Q: How can a nanobody grip a surface that mixes exposed strands, aromatic loops and scattered charges? That is the problem at this site on TPD1 protein homolog 1A-like, from Mesangiospermae.

The target sequence: MAAALKFFYAILILGILGKGCCHCDINSIVISQHQTEHVVNGKPEFEVEVKNNCICTQENVRFSCVGFSSIEEVDPSIFRKEGNTCLLNNGEYFYGFTTIQFKYAWDTHFDLKPIDSVIACS

The starting nanobody: EVQLVESGGGLVQPGGSLRLSCAASGFTVSRYVMAWFRQAPGKEREGVSGIGISGDSTYYADSVKGRFTISSDNAKNTVYLQMNSLRPEDTAVYYCARLKFIFDGGSPPPGSVYWGKGTLVTVSS

Backbone model:
């Protein structure tokens, strides 16, 4: 037991110090949203936060966004619909532990779920 | 064309106050993360304060907490930095910035920032 635990600690420490792979995957992309106090042309406004909750950069982050539409402009370099999915950050590097915000306005909120990314760990 | 124009800098004695303004054009301030940075002579540019797109989410560097207040006026498309209890170490060129990512005090990633021209604040003893 003690020898196995010391071995576990050594492996964990070497993994951290070795600049190896992080434990990131698409589940490390955390999204939340809430309705703001504003109404845009008769439609409620929603504020979205997207966080990469991992030390590794992720790129080409995509969301399931069935029917996504907004009467309030969303900067397409931040979030845009491409066919049946939505692309975050123009597919560019979404650095570890950073957060992107944007707003949209529609009749109701959309169920925005992260579905794909590429891990760009060094 | 995106523009950030800072104003309100000047010479002030220690303990004094200044309010910096950042007038934005070419985009809507409330749709972007906005921040203030400063650069003292011979030093690297450092983050001072940031405000999220909601206007309620704010960040302050430890060196300015309790003395500086960031705010925005969406009708004027302008971000402010109220600087109170100024100290000689607050002397710097202050830059307004538009950020892609929420500001947490660190250096923003390359290509993620649009910088203003800066306004000089001098706090002389």

A: It has to cover nonpolar surface while giving partners to the polar groups it buries. All structures and binding effects here are computed, not measured. Numbering is sequential along each chain, with no antibody scheme, and every swap is in the binder.

Q: What happens with S30A, Y32F and F101S?

A: S30 makes a backbone hydrogen bond to target K103, Y32 bonds to target D75, and F101 rests against target F94, Y95, T98 and I100. The step comes out behind the start in the prediction. The pose shifts, A30 loses steady contact, F32 lies against target D75 and I78 without a hydrogen bond, and S101 only grazes the surface. Lost bonds and lost bulk may both contribute.

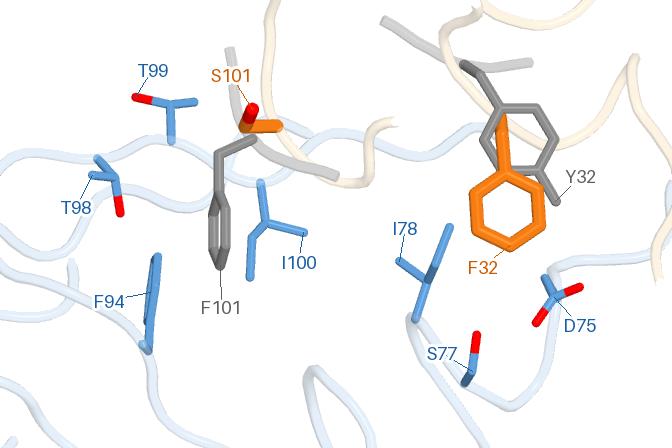
F101S and Y32F, with old side chains gray and new ones orange, near target D75, I78, F94 and I100 in blue. Each close-up shows one of several predicted models, with close polar atoms joined by dashes; a bond that most other predictions lack is treated as absent in the text.

Q: What about F101D with P109T?

A: In CDR3, both F101 and P109 touch target Y95. The pair is strongly disfavored by the calculation, which finds no reliable pose. Burying a carboxylate in place of a phenyl ring is plausibly costly, though losing proline may matter too.

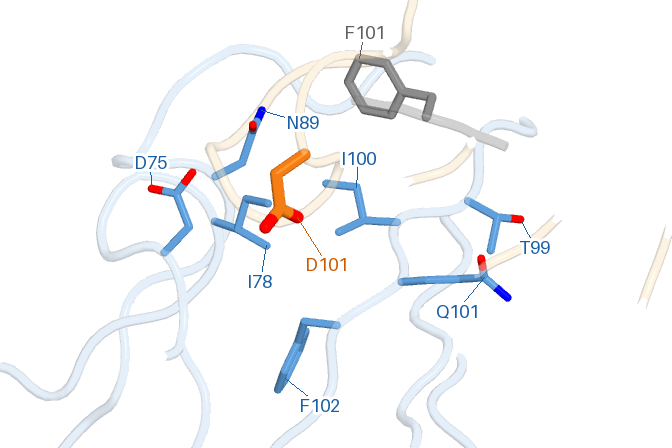
F101D overlaid on the earlier pose, near target I78, N89 and I100.

Q: And G52I with P109R?

A: G52, in CDR2, skims target Q101, while P109 leans on target Y95. This scores far below the start, and the binder cannot be placed confidently. Either larger side chain might crowd the interface.

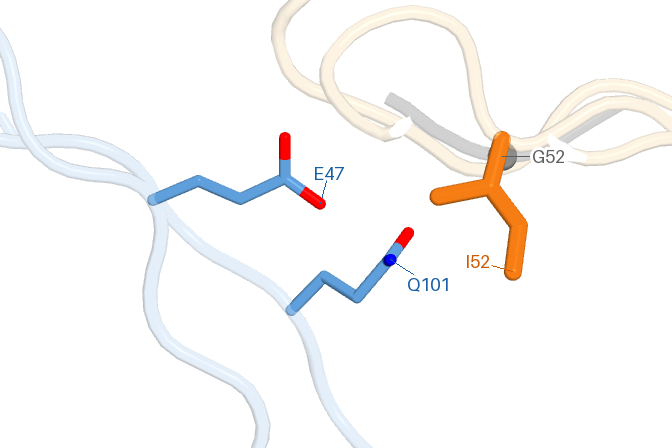
G52I overlaid on the earlier pose, near target E47 and Q101.

Q: How do R31Y and S54E fare?

A: R31, in CDR1, forms a salt bridge with target E73 and bonds to its backbone; S54 brushes target E47. The prediction puts this far behind, with no trustworthy pose. Removing a positive charge and adding a negative one near these glutamates may be unfavorable.

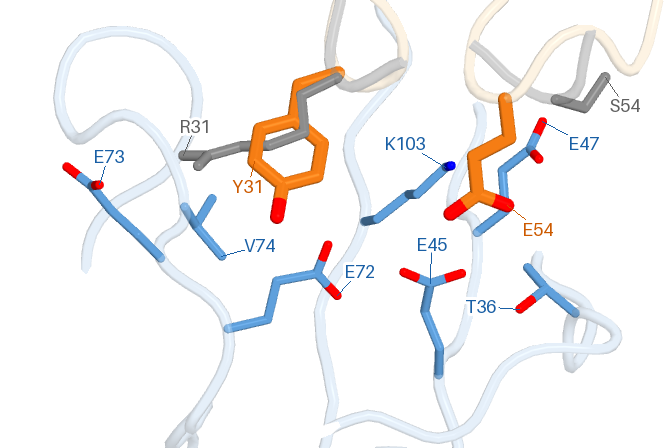
S54E and R31Y overlaid on the earlier pose, near target E47 and E73.

Q: What do I53M and P110N do?

A: I53 touches target E47 and the strand from Q101 to K103, where it makes backbone hydrogen bonds. P110 hardly reaches target Y95. The modelled interaction gets weaker. In a shifted pose, M53 still touches the strand but loses those bonds, and N110 stays marginal. A new bond from S54 to target K103 apparently fails to compensate.

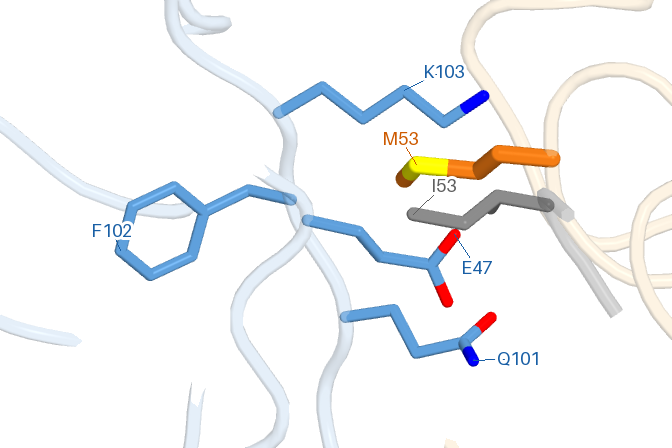
I53M beside target E47, Q101, F102 and K103.

Q: And R31W, Y32N and G52H?

A: R31 pairs with target E73, Y32 bonds to target D75, and G52 skims target Q101. The step scores below the start. W31 lies against target E73 and D75, N32 has no steady partner, and H52 adds little contact. The loss of CDR1's polar links is a likely cost.

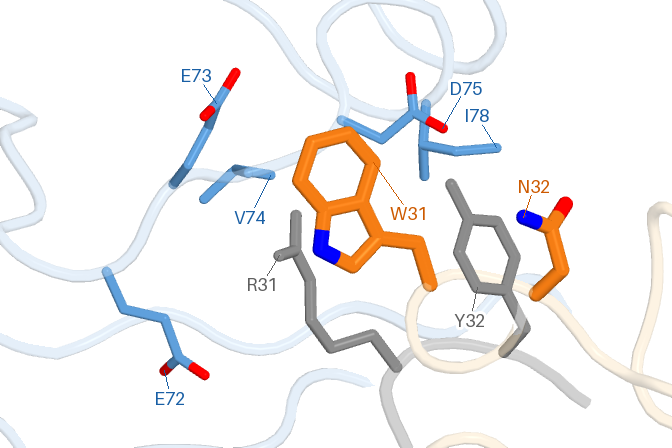
R31W and Y32N near target E73, D75 and I78.

Q: What comes of I53P with K100R?

A: I53 holds the target strand, while K100 bonds to target N89 and forms a salt bridge with target E92. The calculation strongly disfavors the pair and leaves the pose uncertain. Arginine keeps the charge, but its broad tip may fit poorly; neither swap is isolated.

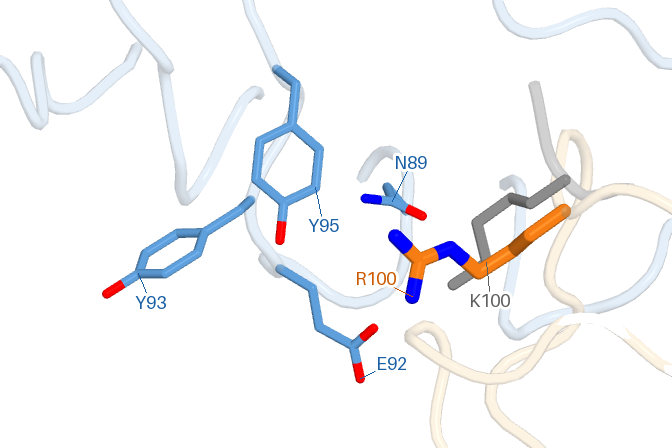
K100R overlaid on the earlier pose, near target N89 and E92.

Q: How about S54N, F101G and P109Y?

A: S54 lies at the fringe by target E47, and F101 and P109 cover the patch around target Y95. This comes out far behind in the prediction, without a dependable pose. Glycine probably leaves a gap and loosens CDR3, though the other swaps may contribute.

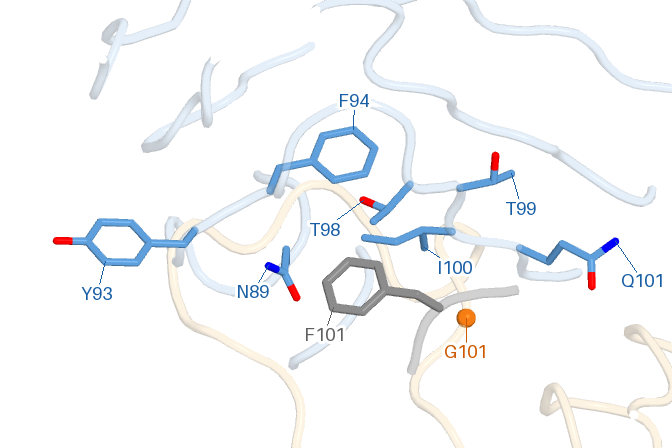
F101G overlaid on the earlier pose, near target F94, T98 and I100.

Q: And Y32Q, I53Y and S54N?

A: Y32 bonds to target D75, I53 lies along the target strand, and S54 brushes target E47. The variant scores far below the start. Its placement is too uncertain for contacts to explain why.

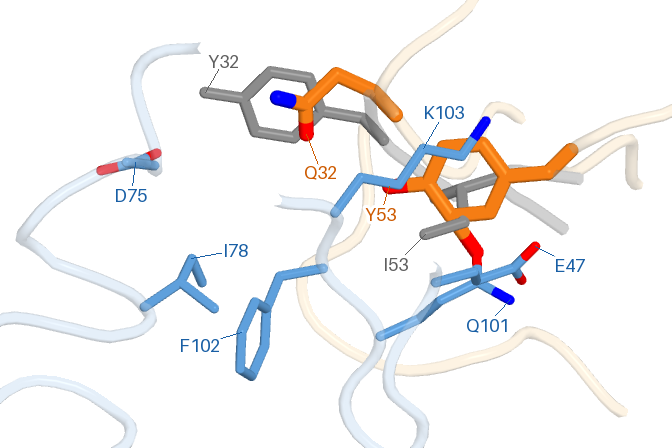
I53Y and Y32Q near target D75, Q101 and K103.

Q: What about S54N with P109I?

A: S54 has just its light contact with target E47, and P109 meets the ring of target Y95. The pair is heavily disfavored by the calculation, and no convincing pose emerges. Isoleucine is nonpolar too, so proline's shape may matter, but S54N could also be responsible.

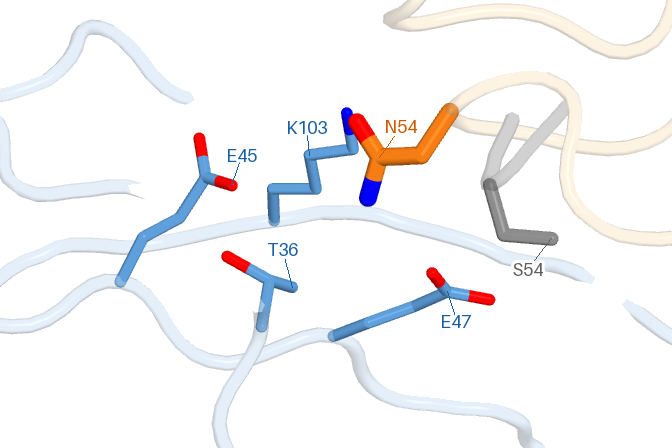
S54N overlaid on the earlier pose, near target E47 and K103.

Q: What follows from S30G, I53F and S54G?

A: S30 and I53 both bond to target K103, with S54 near target E47. The prediction puts this far behind, with the pose unresolved. Glycines may slacken the loops, and phenylalanine may be too bulky beside the strand.

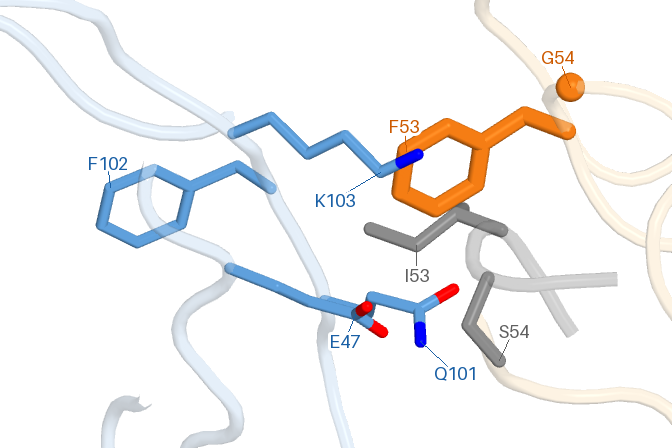
I53F and S54G near target E47, Q101 and K103.

Q: And R31K with I102A?

A: R31 pairs with target E73. I102 touches target T99 and Q101, bonding backbone to backbone with the threonine. The modelled interaction is about unchanged, and the start remains the best design so far. K31 touches target E72 and keeps the bond to target E73's backbone, without the salt bridge. A102 retains its backbone bond, which may matter more than side-chain bulk.

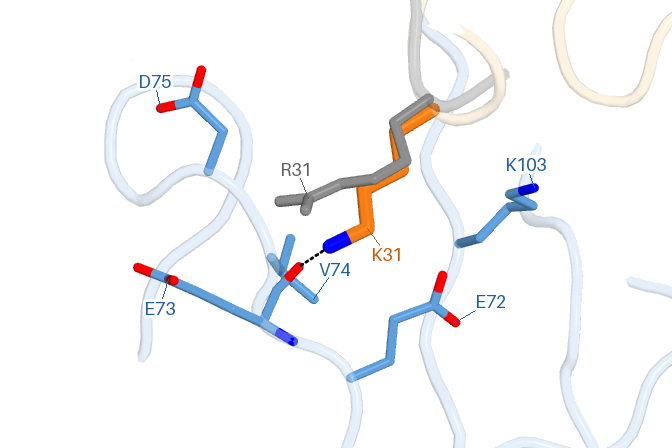
R31K beside target E72 and E73.

Q: How do R31S and F101Q fare?

A: R31 has its salt bridge to target E73, and F101 sits among target F94, Y95, T98 and I100. The step comes out ahead in the prediction and becomes the best design so far. S31 makes little contact. Binder Q101 still touches target F94 and I100, and adds hydrogen bonds to target T98 and the backbone of target Y93 and Y95. K100 also gains contacts, including target S77 and I78. Glutamine probably satisfies polar groups that a phenyl ring can only cover, though the swaps share the credit.

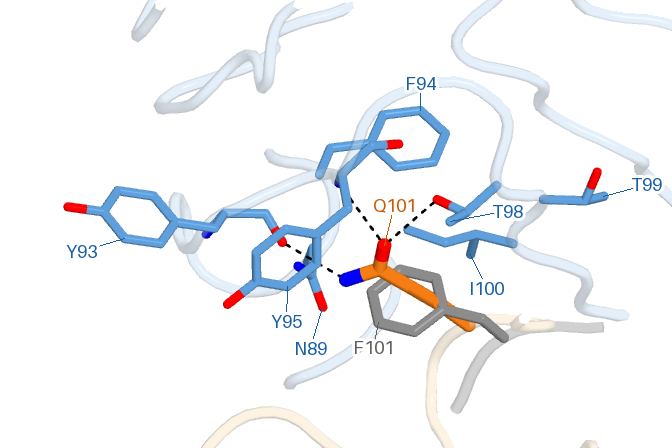
F101Q among target Y93, F94, Y95, T98 and I100.

Q: On that design, what do I102R, F103R and P109G do?

A: I102 pairs with target T99, F103 rests on target T98, and P109 meets target Y95. This scores far below the best design so far, with no credible pose. Adjacent positive charges and a floppier loop may disrupt CDR3's fit.

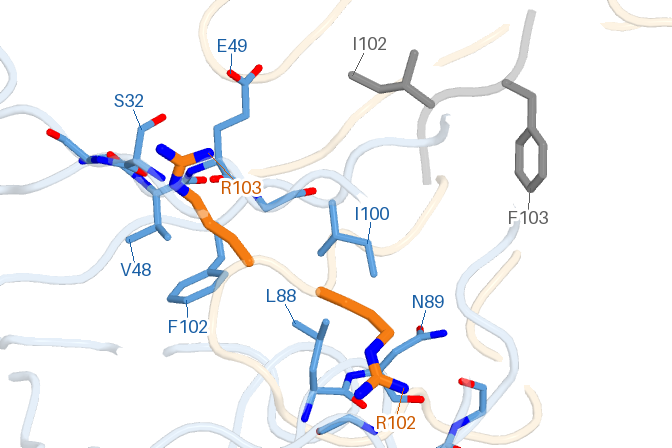
I102R and F103R overlaid on the earlier pose, near target E49, N89 and I100.

Q: And I53P, I102Y and F103W?

A: I53 and I102 both touch target Q101, and F103 touches target T98. The calculation favors the step, and all three swaps carry forward. P53 sits against target Q101 and K103. Y102 keeps the backbone pairing with target T99 and adds a hydrogen bond to target Q101. W103 covers target F97 and T98 and bonds to the backbone of target G96. Rings that also donate hydrogen bonds seem to suit this surface. I53P is evidently tolerated here, which casts some suspicion on its earlier partner, K100R.

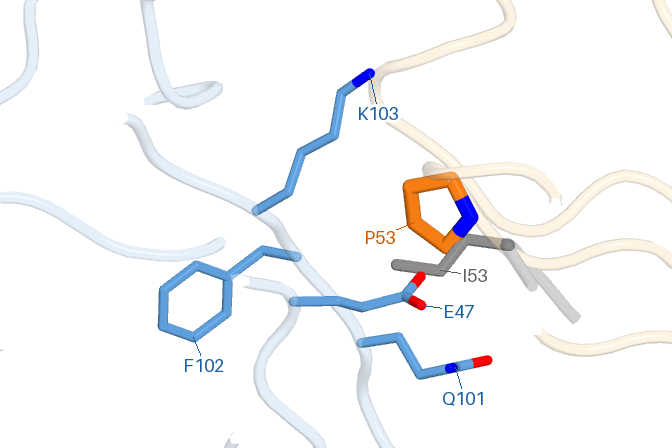
I53P beside target E47, Q101 and K103.

Q: What about T58I with L99S?

A: Neither T58 nor L99 touches the target steadily. The modelled interaction gets stronger, and both swaps are kept. The new residues make no steady contact either, but Y32 gains a bond to target S77, and G111 and S112 engage target Y95. Some contacts with target Q101 and K103 disappear. The loops may settle differently, but the cause is unclear.

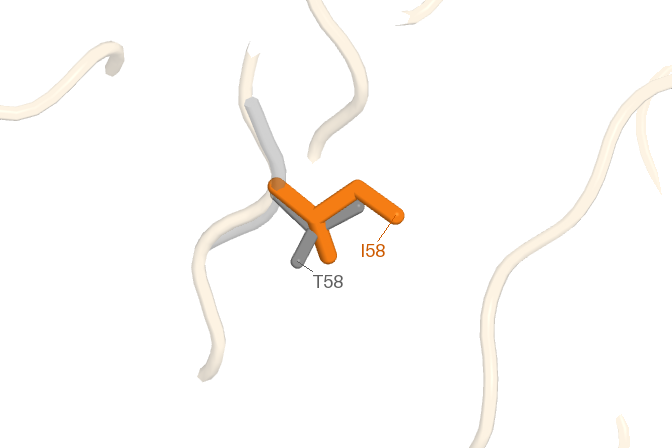
T58I with the old binder overlaid on the new pose, and no target residue close enough to draw.

Q: And P53R with S54R?

A: P53 rests against target Q101, and S54 now bonds to target K103. The pair scores far below the best design so far. R53 bonds to the backbone of target Q101, but R54 puts positive charge beside target K103, and Y32 loses contact with target S77 and I78. Repulsion and a looser CDR1 plausibly outweigh the new bond.

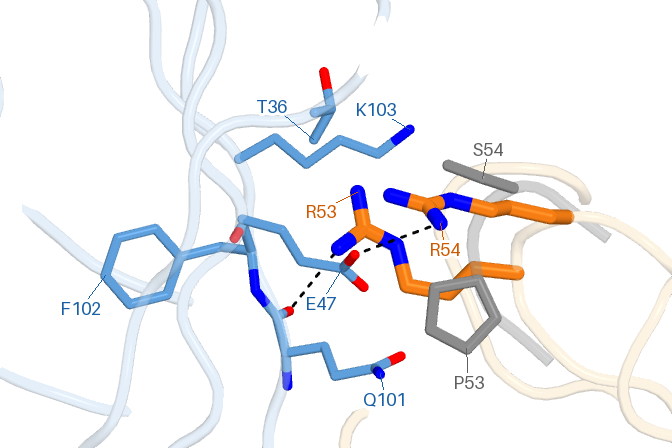
S54R and P53R near target E47, Q101 and K103.

Q: Which design is best overall?

A: The one carrying R31S, I53P, T58I, L99S, F101Q, I102Y and F103W. It comes out far ahead of the start in the prediction, with a confidently modelled interface.

Its sequence: EVQLVESGGGLVQPGGSLRLSCAASGFTVSSYVMAWFRQAPGKEREGVSGIGPSGDSIYYADSVKGRFTISSDNAKNTVYLQMNSLRPEDTAVYYCARSKQYWDGGSPPPGSVYWGKGTLVTVSS

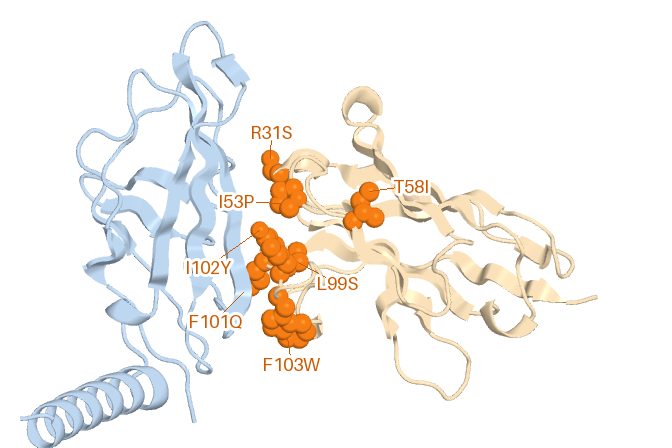
The final complex, with the target pale blue, the binder pale orange and side chains that differ from the start as orange spheres.

Q: What does this target want from a binder?

A: The predictions favor a CDR3 that combines close packing with hydrogen bonds. That means lysine at 100 for target N89 and E92, a neutral amide at 101 for the target's loop backbone, and hydrogen-bonding aromatics at 102 and 103, with backbone pairing to target T99. D104 adds a salt bridge to target K51, and P109 lies against target Y95 and T98. Elsewhere they favor tyrosine at 32 for target D75 and S77, a compact nonpolar residue at 53, and serine at 54 for target K103. The salt bridge from 31 appears dispensable.

They disfavor designs that replace Y32 or P109, put glycine, serine or aspartate at 101, place a long or aromatic side chain at 53, or add either charge at 54. Because the swaps come in groups, each of these preferences is an inference.